The target is YdaF, a putative ribosomal N-acetyltransferase from Gammaproteobacteria. Its binding site is a mostly helical surface where hydrophobic side chains lie among charged and polar ones.

The target sequence, which may be one domain of the protein: MTFLPSFKPPYYAVVLTSTLLLDDMSYHVMMSKLSDQAKVESGFLGEEKYDGESSIFITYWSDRKYAEAWKENKVLNRVLYLGEQFWFQSHALRLMEVLDDRLFIQSQAPDYASRFPYIETERGILKVLDRSQVSLLQQYVQQEKDFFAPWEPERSESYYSLEVCQLRVEEMRRNFLEDKAVTLCFLTKDEQRILGYANYSNIVRGVFEACHLGYSLREGEQGKGLMHEALTAGNEYMHKQSGIHRIQANYMPRNEKSAAVLARLGFVKEGMARDYLKINGQWEDHVLTSLVFSH

The starting design, a minibinder of 78 residues: SGHRYNFRNPDELFSKLVVVADKAKDKAEARRAAEDVVRGSDIDLVREVFFRALGVSRSASLDEILRNIDTLYDYLFG

In silico complex, binder last:
Amino acid sequence: MTFLPSFKPPYYAVVLTSTLLLDDMSYHVMMSKLSDQAKVESGFLGEEKYDGESSIFITYWSDRKYAEAWKENKVLNRVLYLGEQFWFQSHALRLMEVLDDRLFIQSQAPDYASRFPYIETERGILKVLDRSQVSLLQQYVQQEKDFFAPWEPERSESYYSLEVCQLRVEEMRRNFLEDKAVTLCFLTKDEQRILGYANYSNIVRGVFEACHLGYSLREGEQGKGLMHEALTAGNEYMHKQSGIHRIQANYMPRNEKSAAVLARLGFVKEGMARDYLKINGQWEDHVLTSLVFSH
Amino acid sequence: SGHRYNFRNPDELFSKLVVVADKAKDKAEARRAAEDVVRGSDIDLVREVFFRALGVSRSASLDEILRNIDTLYDYLFG
């Protein structure tokens, strides 16, 4: 699995190369334990593992001090000793500095549009989550539960579980591929934390070419212009890349923050939807707004 | 063979000891599985594994080896 960091150079690698006398389950069990240990250490950025005629295991670190600490880690040195006794014909352990990198991911082929959106903004990234980012979604919904409760439909406790969040990420990805919805999570530049999201749902094509917008932002990230930054980029994607002509967004009349954000983005009030959604156990009216793009 | 396990060398026996502990639900199950492997194996192979992993004497008794199973697993997984 190729390490594709969001962390810019310089960063550090501890590289274990080996040729095995014994390539069996015991080696892979102990290497799995070693990988698990690396993931809990300070400064861990990621790993790569390759098995063939020789084996390569690489751990990546944000600062030299963490890489040096990993090189002296007791679990690592235990695995090296056991390898010398049971598995290795030879091995080498090297500390390396990554001074520069070039990253390529095939994001377009002649017969694909970009499979999933990846949009850079001034302070973050809008994207459909990949399967490795399920825990970020879980952290977001768990940490923001009380802040979002007054503005959202009631949720079961299972909604916050890792298992349900995994199903939701798969659904977000499927809905994009089927042109039913575009769910953009707004991430920090290093992709380690979800700041908010923009969900463009109920996509209808043809003579309608429209969708609905729902969005959220972490409580601690309010008042910094982040939602406006994210929605400006997301709305442009929906227009220029997705071909949407009209975006509808609705809000409860007392939700003054949403009203202000939508107005700043150019959304125009069109009316009132009576008992539009059941929020926190109560049916709530919503102000209807839309953004219509020019030709 | 007169042994329950017919490992050909110390490496195969060591591999079995690692795998049974990894598959065990808890420490007690791991210990019981390891005792079964040790008691069911050629004592000379067992001695060599415990010597290489822990420095236990190559002339250790079966009882001494059994007393070192917890030490082995603390070393492997602790």

All structures and binding effects here come from computation, and only experiments could confirm them.

At the start, the binder's helix 1 lies along the target from L22 to K33 and sets its F14 against target L82, F86 and W87. Helix 3 meets target Y81, Q85 and F86, while helix 4 meets target M30, K33, R78 and L82. Each design is compared with its parent, the best design up to that point.

## S15N

Does S15N weaken or strengthen binding to the target? It is predicted to strengthen it. In helix 1, the serine forms a hydrogen bond with target D24. The longer asparagine rests against target D24 and S26 and hydrogen-bonds to the backbone of M25 and S26. Its amide probably helps by anchoring the start of that target helix. Binder F14 also gains target S26 and binder L76 a backbone hydrogen bond to target R78, though binder V18 loses target M30. This design becomes the parent.

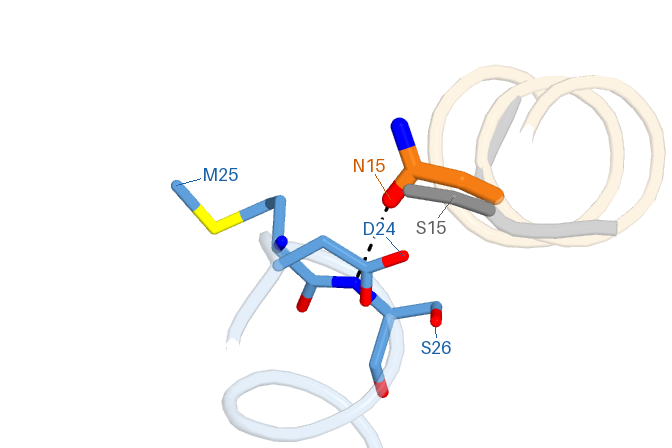
S15N, with the old side chain in gray, the new one in orange, and target D24, M25 and S26 in blue. The close-ups each come from a single predicted structure, whose polar contacts are dashed; some don't hold up in repeat predictions, and the text doesn't count them.

## N15Y+Y75D

Is N15Y+Y75D worse at binding than the parent? Yes, it is predicted to be far worse. A bulky ring replaces the amide that bonds to the backbone of target M25 and S26, and helix 4 gives up the tyrosine lying against target R78 and L82. The design cannot be placed reliably on the target, so its contacts are unknown and either mutation could be responsible. The parent stays.

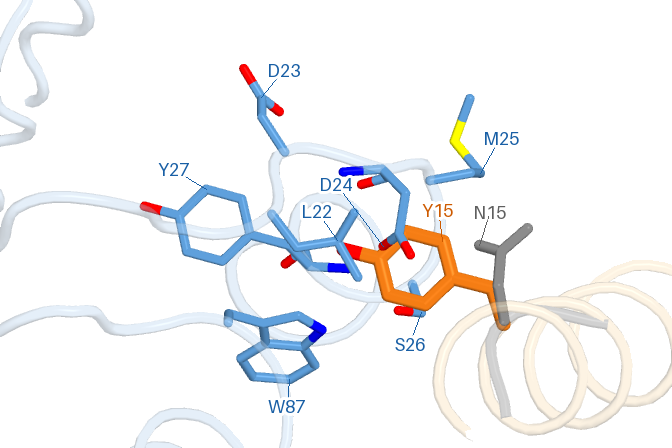
N15Y, laid onto the parent's pose near target L22, D24, M25, S26 and W87.

## F14Q+F77Y

What's the binding verdict on F14Q+F77Y? Unfavorable, with much weaker binding expected. In the parent, F14 of helix 1 nestles among target S26, L82, F86 and W87, and F77 of helix 4 touches target K33. No dependable pose emerges for the new design. A polar glutamine plausibly suits that largely hydrophobic cluster poorly, but its effect cannot be separated from the hydroxyl added at 77. Both mutations are dropped.

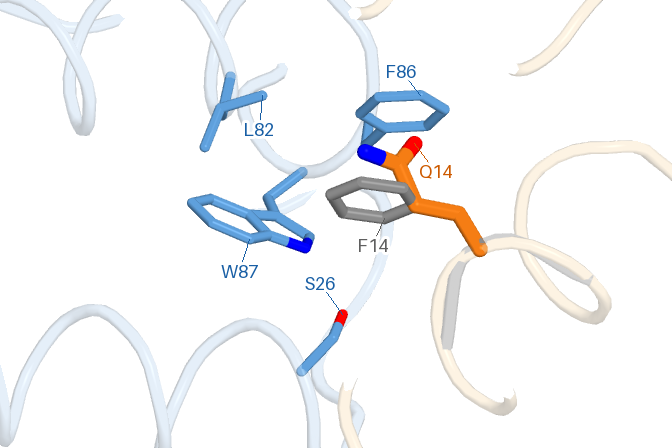
F14Q, superimposed on the parent's pose with target S26, L82, F86 and W87.

## A53V

What does A53V do to affinity for the target? It raises the computed affinity greatly. The alanine in helix 3 only grazes target Y81, L82 and F86, whereas valine sits firmly against L82 and F86. Its extra methyl groups appear to fill a hydrophobic gap. The gain comes even though binder L76 loses its contacts with target R78 and L82. The parent is now S15N+A53V.

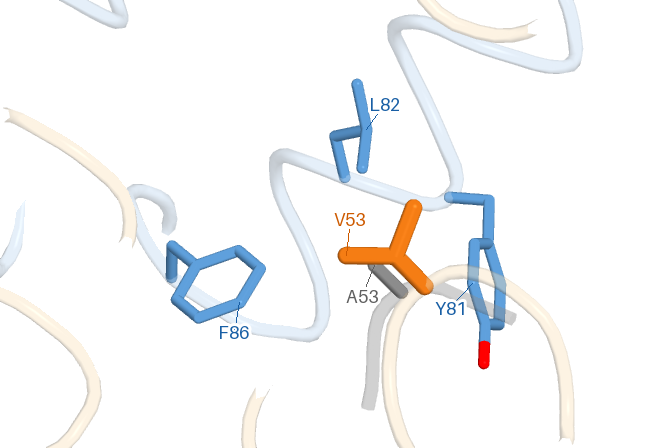
A53V beside target Y81, L82 and F86.

## D11T+D74E

Suppose someone swaps in D11T+D74E. Is that an upgrade for binding? No, it is a predicted downgrade. Position 11 in helix 1 trades its contact with target L22 for one with F86. In helix 4, D74 has no lasting contact, and the longer glutamate only brushes target R78. Elsewhere, target S26 loses binder F14 but gains a hydrogen bond from binder N15, and binder L76 regains target L82. These mixed changes give no clear explanation, and neither mutation is kept.

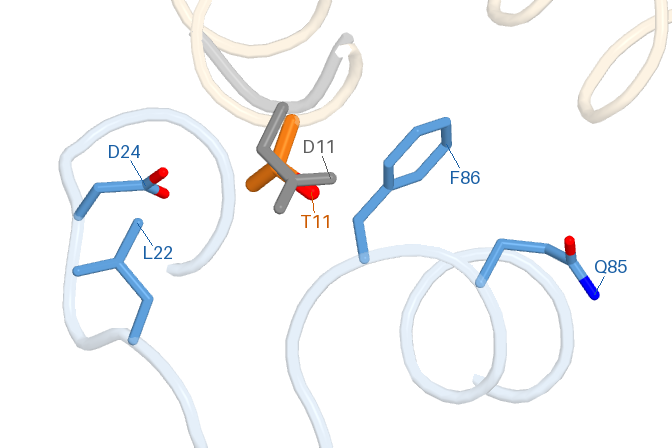
D11T with target L22, D24, Q85 and F86.

## A33L+F77M

Does A33L+F77M weaken or strengthen binding? Neither, as modelled binding holds about steady. Binder position 33, in helix 2, makes no stable target contact with either side chain. At 77, methionine leans on target K33 as phenylalanine does, suggesting that a flexible nonpolar chain can stand in for the ring. Binder L76 loses touch with target M30. The parent is unchanged.

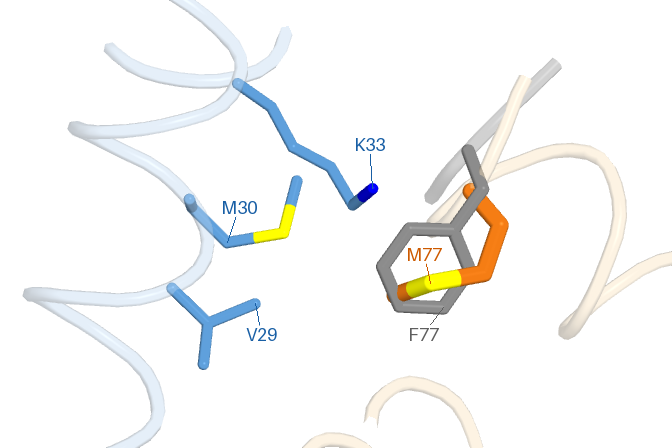
F77M near target V29, M30 and K33.

## Y75D

Is Y75D on its own worse at binding than the parent? Yes, the prediction is far worse. The tyrosine lies against target R78 and L82, and its backbone hydrogen-bonds to R78. Aspartate still touches R78 and forms a salt bridge with it, but loses L82 and that hydrogen bond. Binder V53 picks up a backbone hydrogen bond to target R78. A charge pair, which must compete with water, seems a poor exchange for the ring's broad packing. The parent keeps Y75.

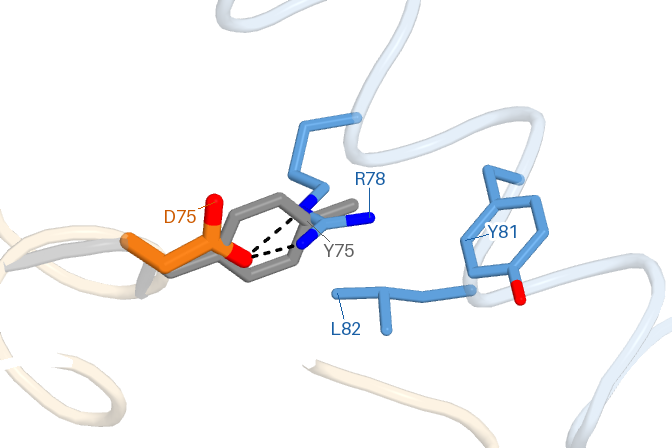
Y75D alongside target R78, Y81 and L82.

## V18S

What's the verdict on V18S? Strongly unfavorable, with far weaker predicted binding. In helix 1, the valine presses against target S26 and V29. With serine, the complex is too uncertain for contacts to be read. The likely cost is the loss of a branched, nonpolar surface that a small hydroxyl side chain cannot replace. V18 stays.

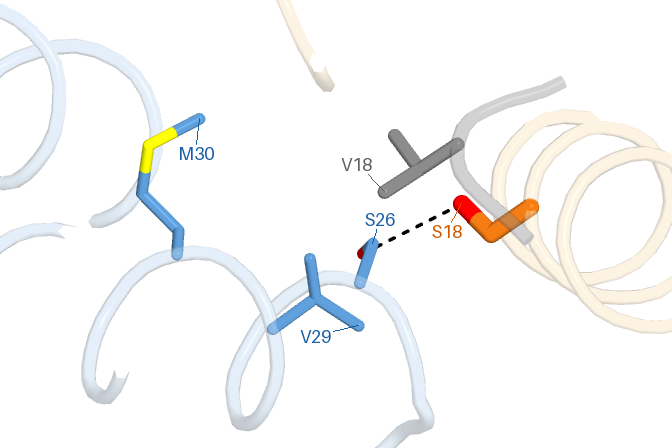
V18S with target S26, V29 and M30.

## D11N+F77M

What does D11N+F77M do to affinity? It is expected to raise it. Like the aspartate, N11 touches target L22, but it also reaches target F86 and hydrogen-bonds to its backbone. An amide can donate a hydrogen bond where a carboxylate cannot. M77 preserves the contact with target K33. The new bond is a plausible source of the gain, since F77M makes little difference alongside A33L, but D11N is not tested alone. Both mutations join the parent.

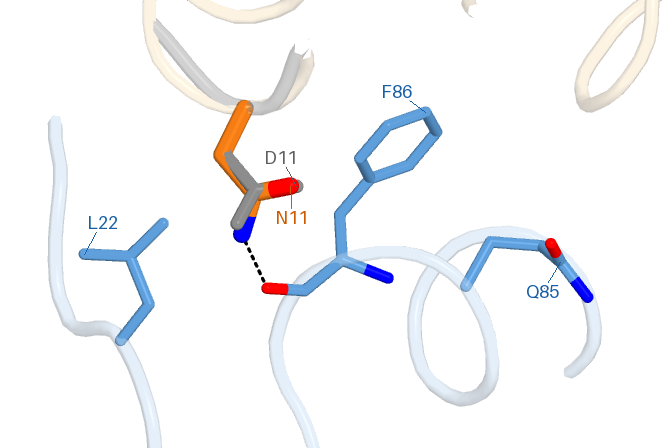
D11N near target L22, Q85 and F86, with the old binder laid onto the new pose.

## L45Q

Would swapping in L45Q be an upgrade? No, it is computed to be more of a wash. Neither leucine nor glutamine at this helix 3 position holds a contact with the target, which probably explains why the change in polarity matters so little. The parent retains L45.

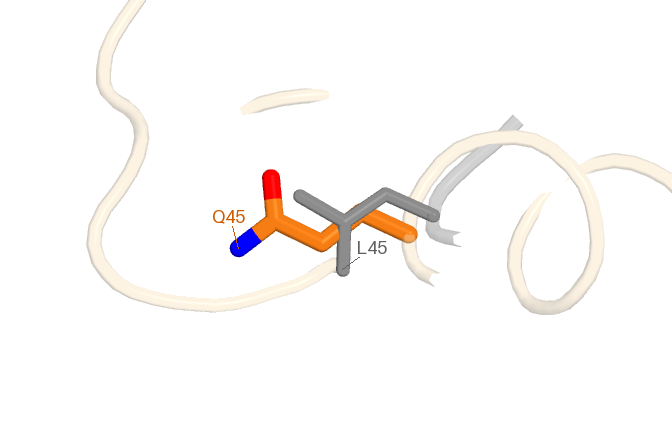
L45Q, with no target residue close enough to be drawn.

## P10D+D22Q

Does P10D+D22Q weaken or strengthen binding? It weakens predicted binding. Both positions lie in helix 1. P10 skims target F86, while aspartate there has no steady contact, and binder position 22 touches target V29 before and after. Binder N11 loses both its packing and its hydrogen bond with target F86. Removing the rigid proline may unsettle its neighbor, or removing a negative charge near target K33 may hurt, and this design cannot tell the two apart. Neither mutation carries forward.

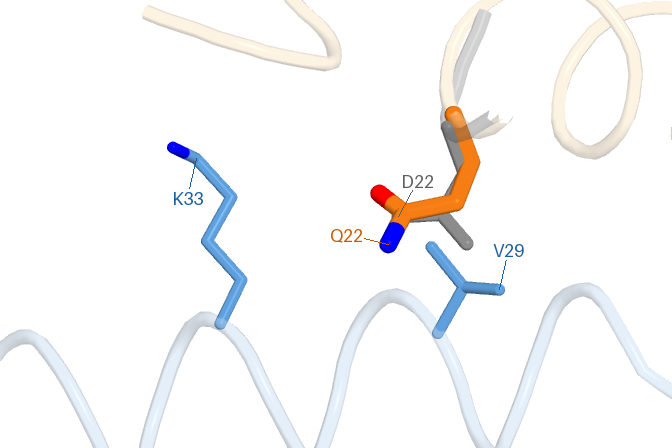
D22Q beside target V29 and K33.

## D22L

Does the D22L design bind worse than the parent? Yes, its modelled binding is far worse. Leucine meets target V29 just as aspartate does, but binder M77 loses target K33. In the starting design, binder D22 forms a salt bridge with that lysine. The bridge is not seen in the parent, yet a looser attraction may persist, which would fit the setbacks with both uncharged replacements. D22 remains.

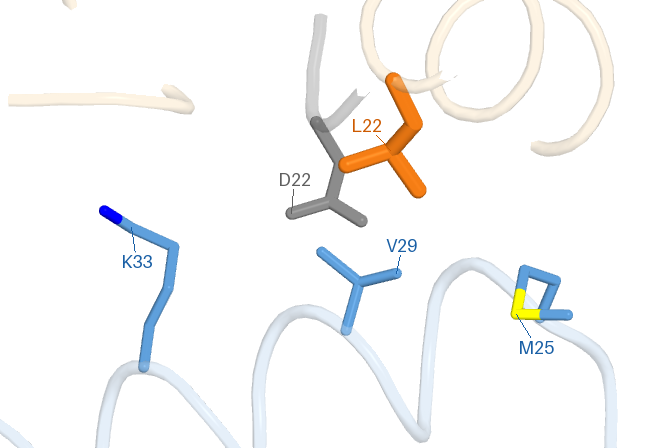
D22L with target M25, V29 and K33.

## A30F+G78W

What's the binding verdict on A30F+G78W? Favorable, with stronger binding predicted. The glycine at the binder's C-terminus hardly reaches target V75 and R78. Tryptophan spreads across target M30, K33, V75 and V79 and hydrogen-bonds to Q37, a setting suited to a large nonpolar ring with an NH group. Binder position 30, in helix 2, stays off the interface, and binder N11 loses its packing against target F86 while keeping the hydrogen bond. The contacts point toward the tryptophan, though a contribution from A30F cannot be excluded. Both enter the parent.

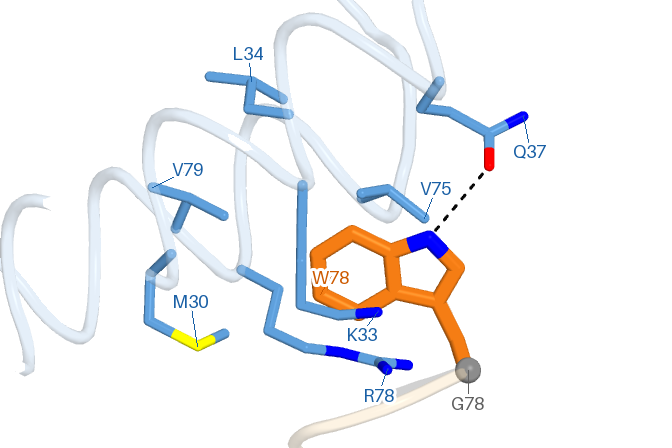
G78W among target M30, K33, L34, Q37, V75, R78 and V79.

## N11I

What does N11I do to affinity? It sharply reduces the predicted affinity. Asparagine touches target L22 and bonds to the backbone of F86, while isoleucine only rests against F86 and has no polar group to make that bond. Further along helix 1, F14 loses target S26, and N15 loses its bonds to the backbone of target M25 and S26. The amide at 11 may therefore help seat this whole stretch of helix. The parent keeps N11.

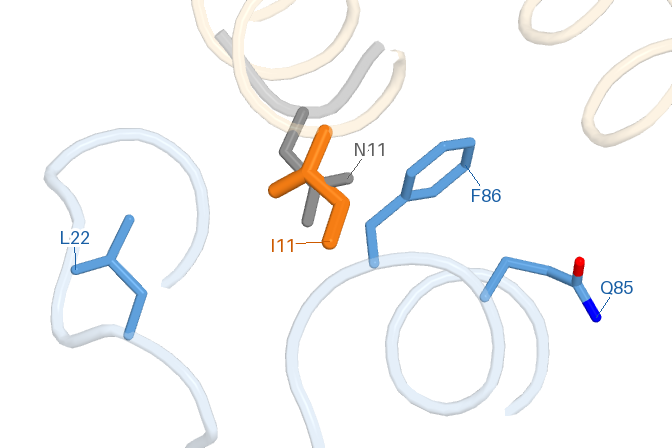
N11I next to target L22, Q85 and F86.

## N11I+F14Y

Suppose N11I+F14Y goes in instead. Is that an upgrade? No, a large downgrade is expected. The design again removes the amide that bonds to target F86, and it adds a hydroxyl to the ring lodged among target S26, L82, F86 and W87. There is no trustworthy pose to inspect. Since N11I alone is already very costly, the effect of F14Y remains unknown. The parent stands.

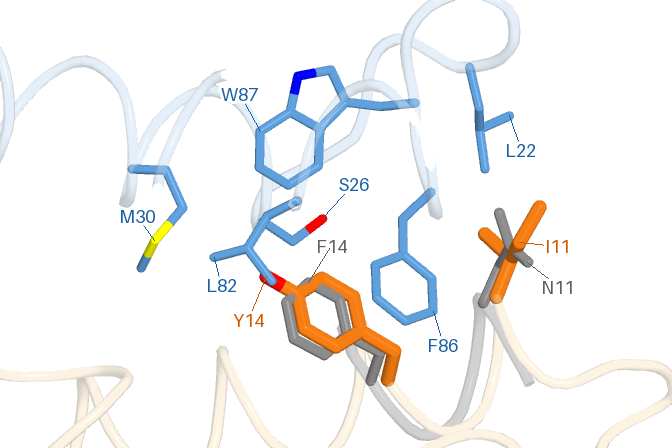
N11I+F14Y with target L22, S26, M30, L82, F86 and W87.

## N11G+V18K

Does N11G+V18K weaken or strengthen binding? It is predicted to weaken it severely. Glycine removes the side chain that reaches target L22 and F86, and it tends to loosen helices. Lysine puts a long, charged chain where valine fits against target S26, V29 and M30, not far from the positive K33. Either could do harm, and the placement is too uncertain to show which. Both are discarded.

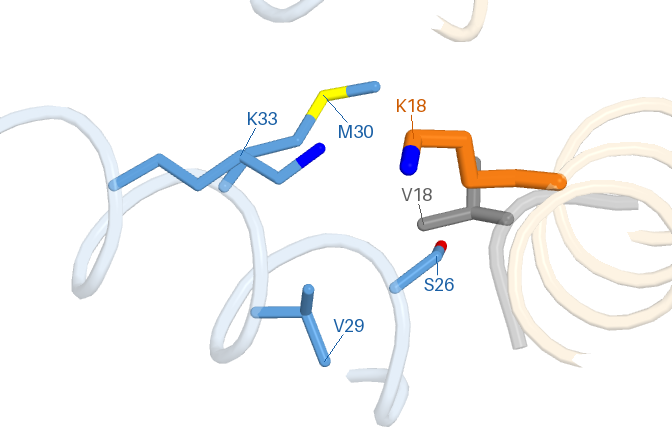
V18K near target S26, V29, M30 and K33.

## The overall result

Which design comes out best? It is D11N+S15N+A30F+A53V+F77M+G78W, which has a confidently modelled interface and is predicted to bind far better than the starting design.

Its sequence: SGHRYNFRNPNELFNKLVVVADKAKDKAEFRRAAEDVVRGSDIDLVREVFFRVLGVSRSASLDEILRNIDTLYDYLMW

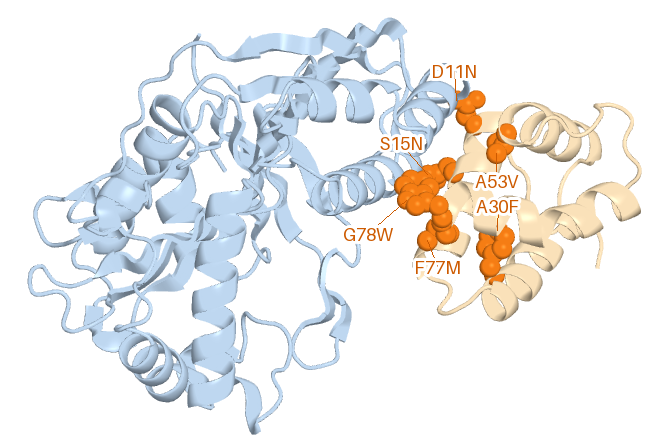
The whole final complex, with the target in pale blue, the binder in pale orange and the side chains that differ from the start as orange spheres.

What does this target want from a binder? The predictions favor nonpolar packing at the center: binder F14 and V53 against target L82 and F86, binder V18 against target V29 and M30, and binder Y75 across target R78 and L82. Around that center they favor amides that reach the target's backbone, as binder N11 and N15 do. Binder R52 also bonds to target Y81 and Q85, and binder V19 touches target M25, though neither is varied.

At the binder's C-terminus, methionine or phenylalanine at 77 can lie along target K33. Tryptophan at 78 extends the interface to target Q37, V75 and V79, although its predicted benefit is seen only together with A30F.

The predictions argue against serine at binder position 18, aspartate at 75 even with a salt bridge, and added hydrophobicity in place of the amide at 11 or the acid at 22. Designs that make position 14 more polar, 15 bulky or 18 charged also fare badly, though each carries a second mutation that may share the blame.